# Designing a minibinder against AsCystatin

The target is AsCystatin, from *Austrelaps superbus*.

Target sequence: IPGGLSPRSVTDPDVQEAAEFAVQEYNALSANAYYYKQLRIVEAQSQVVTGAKYYLTMELMKTKCAKTTGKPKVYKEIQNCELPPKAQQEKLTCRFQVWSCPWLQKIELTKMSCN

Starting binder sequence: SEEELERAKEEFMRYFREEVLREYRARGKGRKAAELERRAERLARVVEGPNAAEQMRQFAERLRSLL

The two are predicted to dock like this:
């Protein structure tokens, strides 16, 4: 019944797709001068709604790729970015909520909280 | 609090539209201003947590610095 969050494997393809989208949206919405890439999914849960809502706790890391005024990088390009030396590494922990409804061709970031 | 967050979102959108986007339009960047307005609205809709106000402020400051 609705109201419960079901634990999900972080290796689940649907979870990975939601995480990829969240990383792209984070980079599109944040003020950071550099792209942050996914290090790992710490925890994943889902909720049955129209479609599915994913609750993701993720660790992101600042990369050497500067954001430009041109076309934004997509997930695979972001993940190819090199990390800075350890003295400059900036890790970020974020909680995301992603709503996915494939038959409506919709995926949306609905909540974002980073520390 | 939830009320403080909503007030911060309203203040953010007012500042962004009235100060940042107006300057983009004044410099002939109307299509960019429209794109940035949609991004700002999305940020305000999704951002939460104790750092939400700071994230919105940094967003506005960053985009103003790119003018």
């Amino acid at each position: 019944i609705p109201g419960g969050l079901s634990p999900r494997s972080v290796t689940d393809p649907d979870v990975q797709e939601a995480a990829e989208f969240a990383v792209q949206e984070y980079n599109a919405l944040s003020a950071n001068a550099y792209y942050y890439k996914q290090l790992r999914i710490v925890e994943a849960q889902s909720q049955v709604v129209t479609g599915a809502k994913y609750y993701l706790t993720m660790e992101l890391m600042k990369t050497k790729c500067a954001k430009t005024t041109g076309k934004p990088k997509v997930y695979k390009e972001i993940q190819n970015c090199e990390l800075p030396p350890k003295a400059q590494q900036e890790k970020l922990t974020c909680r995301f909520q992603v709503w996915s409804c494939p038959w409506l061709q919709k995926i949306e970031l609905t909540k974002m909280s980073c520390n | 609090s939830e009320e403080e967050l909503e007030r911060a979102k309203e203040e953010f959108m007012r500042y962004f539209r009235e100060e940042v986007l107006r300057e983009y339009r004044a410099r002939g960047k109307g299509r960019k201003a429209a794109e940035l307005e949609r991004r700002a609205e999305r940020l305000a809709r999704v951002v939460e947590g104790p750092n939400a106000a700071e994230q919105m402020r940094q967003f506005a400051e960053r985009l103003r610095s790119l003018l």

All structures and binding outcomes here are computational predictions, and none comes from an assay.

## Helix 3 and its surroundings

Q: Can I order L36A+R62L without expecting to lose binding?

A: No, binding likely drops, so the starting design stays the incumbent. On binder helix 3, Arg62 rests against target Ala31 and Ala33, while the shorter leucine reaches only Ala31. Binder position 36, on helix 2, has no stable target contact either way. Several contacts elsewhere also lapse, and the trial cannot separate the two mutations.

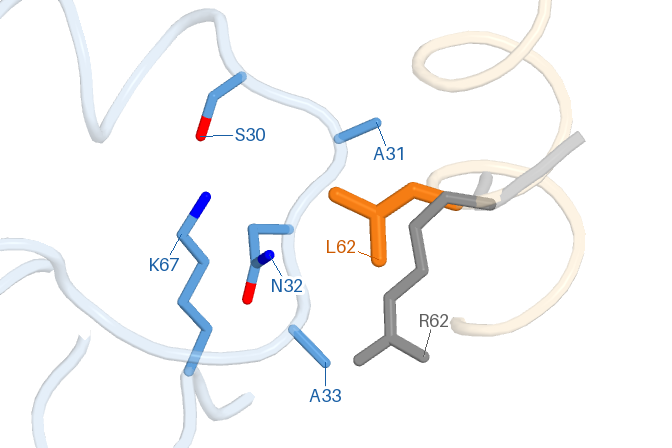
R62L near target Ala31 and Ala33, with the old side chain gray, the new one orange and target residues blue. Throughout, dashed lines are the polar contacts of just the one model drawn; the text goes by what most predictions agree on, which may be fewer bonds.

Q: Is M13L+L36A+Q55W likely to make the binder stickier toward the target?

A: Yes, likely stickier, and this becomes the incumbent. On binder helix 3, Gln55 only grazes target Tyr26 and Met112. Tryptophan lies against both, adds target Ser30 and Cys114, and hydrogen-bonds to the backbone of target Leu29. Its broad ring probably explains the gain, since binder positions 13 and 36 make no lasting target contact, though they could contribute indirectly.

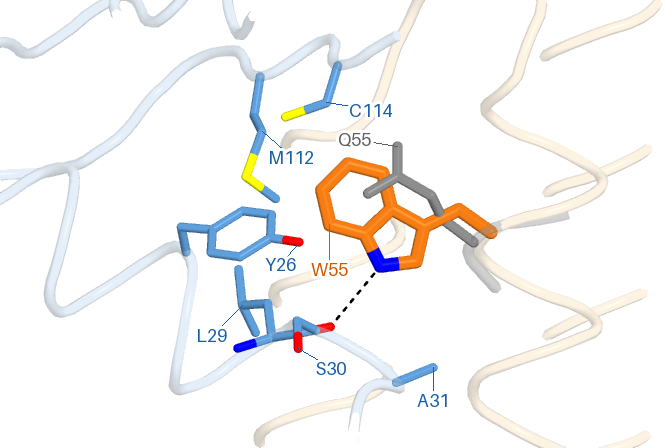
Q55W with target Tyr26, Leu29, Ser30, Met112 and Cys114.

## Helix 2, the following loop and position 55

Q: Does the R39I+L43G+E48T variant show enhanced predicted affinity over the incumbent?

A: No, diminished, and it is dropped. On binder helix 2, position 39 trades a hydrogen bond to the backbone of target Ala28 for contact with target Leu29, while Gly43 nearly loses the hold Leu43 has on that residue. In the binder loop, Thr48 preserves glutamate's contacts. Glycine removes hydrophobic surface and tends to loosen helices, making it a plausible but unproven cause.

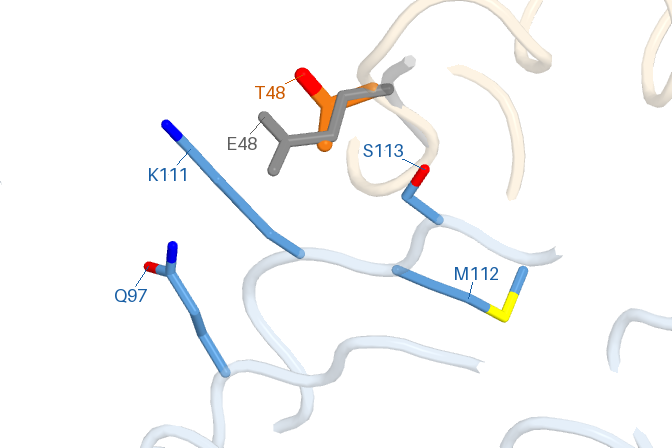
E48T beside target Lys111, Met112 and Ser113.

Q: Claim: the E48D+W55Y variant and the incumbent are predicted to bind about equally. True or false?

A: True, about equally, so the incumbent stays. Binder Asp48 still touches target Lys111 and keeps the backbone hydrogen bonds with Met112 and Ser113. Binder Tyr55 covers less than tryptophan, but contacts target Tyr26 and Met112 and hydrogen-bonds to Tyr26. Another aromatic ring apparently can serve here, at least in this pairing.

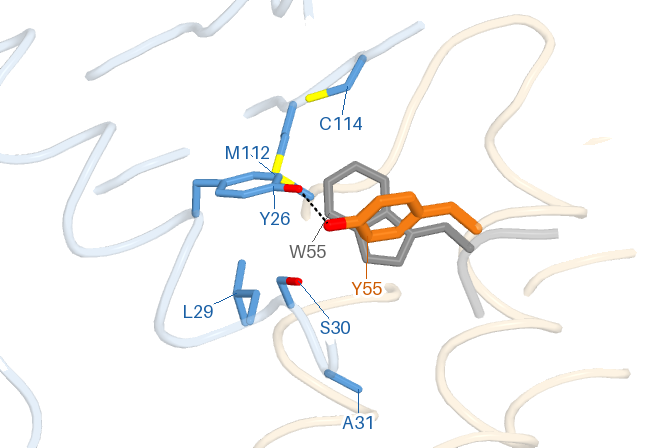
W55Y with target Tyr26 and Met112.

Q: Can I order V47N+W55K and expect binding to hold?

A: No, binding likely drops, and neither mutation is kept. Binder loop position 47 only brushes target Met112 as either residue. Binder Lys55 gives up tryptophan's contacts for a faint touch on target Cys114. A flexible, charged chain seems a poor match for this largely nonpolar patch.

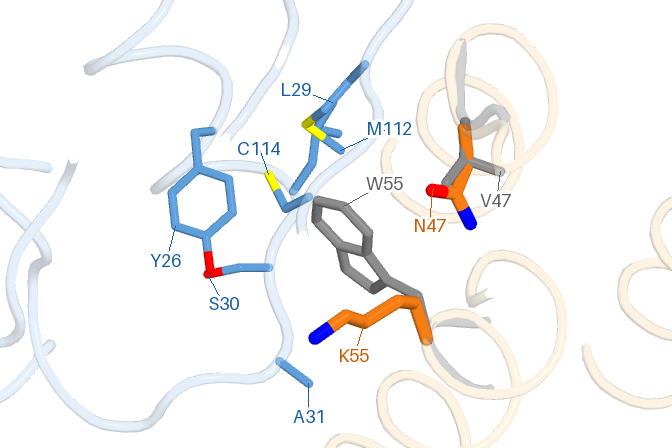
V47N+W55K near target Tyr26, Met112 and Cys114.

Q: Is R45V likely to make the binder stickier?

A: Yes, likely stickier, and it joins the incumbent. On binder helix 2, Arg45 skims target Thr110, and valine skims both Thr110 and Lys111. Meanwhile, binder Arg42 loses contact with target Leu29. The contacts do not explain this gain.

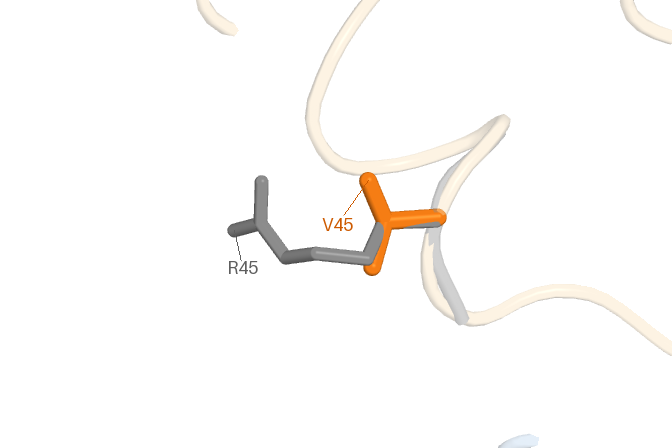
R45V, with no target residue close enough to draw.

Q: Does the R39I variant show enhanced modelled affinity over the incumbent?

A: No, diminished, so Arg39 stays. Isoleucine cannot make arginine's side-chain hydrogen bond to the backbone of target Ala28, and it scarcely reaches Ala28 or Leu29. Binder Trp55 also loses its hydrogen bond to target Leu29 and its contacts with Ser30 and Met112, suggesting that the cost spreads across the interface.

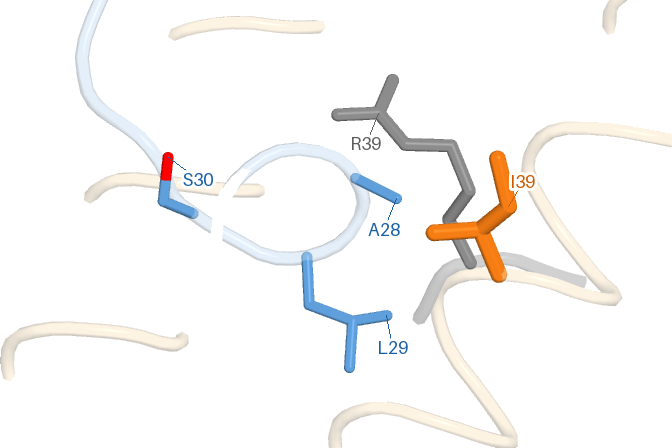
R39I beside target Ala28, Leu29 and Ser30.

Q: Claim: V47T+W55Q+R62Y leaves predicted binding about equal to the incumbent's. True or false?

A: False; the variant is predicted to bind far worse and is discarded. Binder Gln55 has only glancing contact with target Tyr26 and Met112. Binder Tyr62 holds target Ala31 but loses Ala33, and Thr47 in the binder loop stays as peripheral as valine. Losing the ring at 55 is probably a major cost, although the other mutations may share the blame.

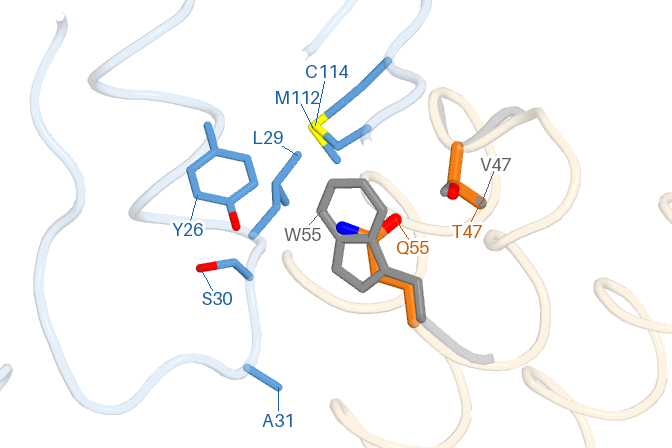
V47T+W55Q near target Tyr26, Leu29 and Met112.

Q: Can I order G49L+W55L+F59D without expecting to lose binding?

A: No, binding likely drops sharply, and the incumbent stands. Beforehand, binder loop residue Gly49 lightly touches target Ser113, Trp55 covers the patch around target Tyr26, and Phe59 on helix 3 leans on target Leu29. The variant cannot be placed reliably, so its contacts are unknown. Removing two aromatic rings and putting a charge beside a hydrophobic target residue could account for the loss.

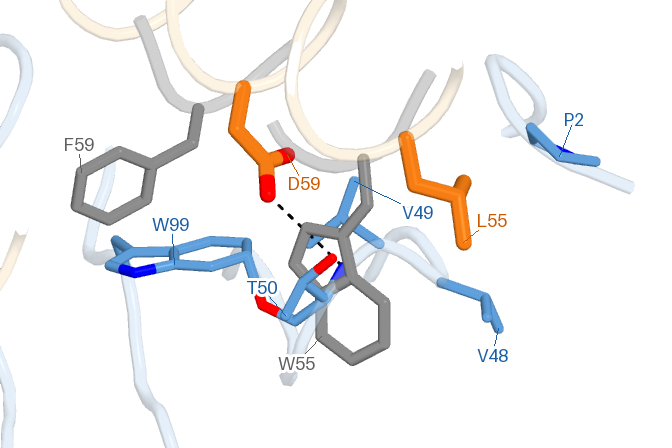
W55L+F59D, with the old binder laid onto the new pose, near target Pro2, Val48, Val49, Thr50 and Trp99.

Q: Is G30D+K32E+W55Y likely to make the binder stickier?

A: No, likely far less sticky, so it is set aside. On binder helix 2, position 30 has no stable target contact either way, and Glu32 loses lysine's slight touch on target Thr69. Binder Tyr55 retains target Tyr26 and Met112, but binder Arg39 and Leu43 let go of target Ala28 and Leu29, respectively. Because tyrosine is tolerated alongside E48D, suspicion falls on the new acidic residues or the lost glycine, which may shift helix 2.

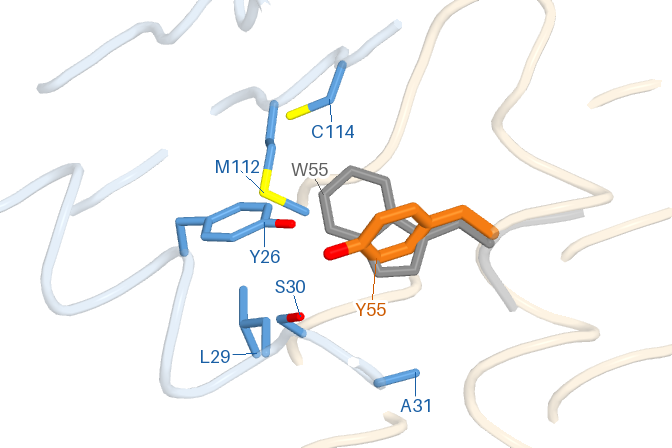
W55Y with target Tyr26, Met112 and Cys114.

Q: Does the W55R variant show enhanced predicted affinity over the incumbent?

A: No, diminished, and Trp55 is retained. Arginine hydrogen-bonds to the backbone of target Cys114 but loses the ring's packing against Tyr26, Ser30, Met112 and Cys114, along with its bond to Leu29. This single mutation suggests that a long chain and a polar contact cannot replace aromatic surface.

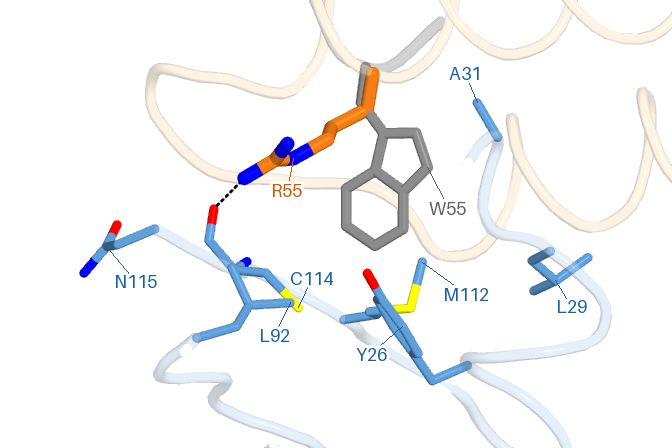
W55R near target Tyr26, Met112 and Cys114.

## Around target Leu29 and the adjoining loop

Q: Claim: the L43K variant and the incumbent are expected to bind about equally. True or false?

A: False; predicted binding is far worse, so Leu43 stays. This binder leucine sits against target Leu29, and with lysine no dependable bound arrangement emerges. The likely reason is the cost of forcing a charge into a hydrophobic contact. The earlier loss with the Gly43 combination also fits a need for nonpolar bulk here.

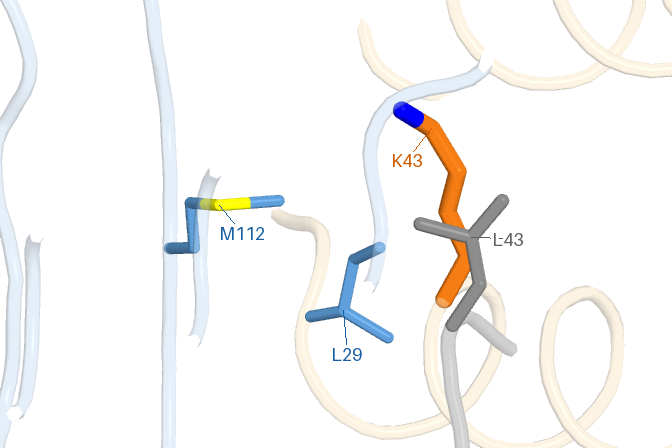
L43K with target Leu29 and Met112.

Q: Can I order R39L+R62L and expect to keep binding?

A: Yes, predicted binding improves slightly, making this the incumbent. Binder Leu39 exchanges the hydrogen bond to target Ala28 for packing against target Leu29, which binder Arg42 also touches again. Binder Leu62 keeps both target Ala31 and Ala33 this time. Leucine suits helices better than isoleucine and branches farther out, which may explain the contrast with R39I. Neither mutation is tested alone, so neither earns sole credit.

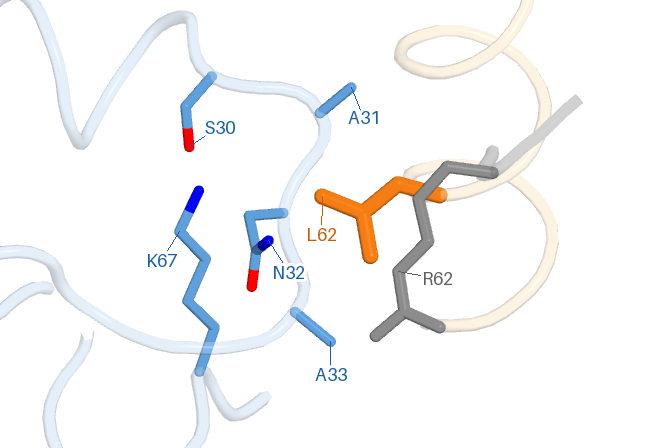
R62L beside target Ala31, Asn32 and Ala33.

## The target strand around Met112

Q: Is V46W likely to make the binder stickier?

A: No, likely far less sticky, and the incumbent is unchanged. On binder helix 2, Val46 nestles against target Leu109, Thr110, Lys111 and Met112, and its backbone hydrogen-bonds to that of Met112. The variant has no trustworthy placement on the target. Tryptophan is probably too bulky to let the backbones come so close.

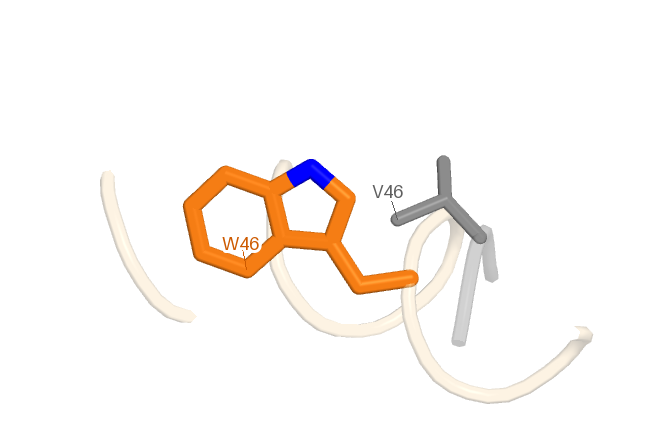
V46W, with the old binder laid onto the new pose and no target residue close enough to draw.

## The whole interface

The best design carries M13L+L36A+R39L+R45V+Q55W+R62L. It is predicted to bind far better than the starting design, and its interface is modelled with confidence.

Final binder sequence: SEEELERAKEEFLRYFREEVLREYRARGKGRKAAEAERLAERLAVVVEGPNAAEWMRQFAELLRSLL

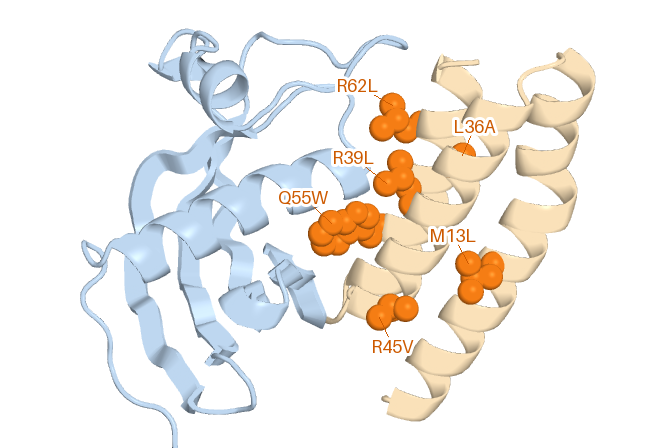
The final complex, with the target pale blue, the binder pale orange and side chains that differ from the start as orange spheres.

The predictions favor an aromatic ring at binder position 55, against target Tyr26 and Met112. Tryptophan gives the broadest coverage, and tyrosine is comparable in one combination. They also favor surrounding target Leu29 with hydrophobic side chains, here binder Leu39, Leu43 and Phe59.

Along the target strand, the favored design keeps a compact valine at binder position 46, with backbone hydrogen bonds from positions 46 and 48 to target Met112. Binder Glu48 also forms a salt bridge with target Lys111, though aspartate appears tolerable. Valine is preferred to arginine at binder position 45, for unclear reasons. At binder position 62, either arginine or leucine can cover target Ala31 and Ala33, depending on the other mutations.

In the binder, the predictions argue against lysine at 43, tryptophan at 46, isoleucine at 39 and giving up the ring at 55. Glycine at 43 and acidic residues at 30, 32 or 59 also look risky, although that evidence comes only from combined mutations.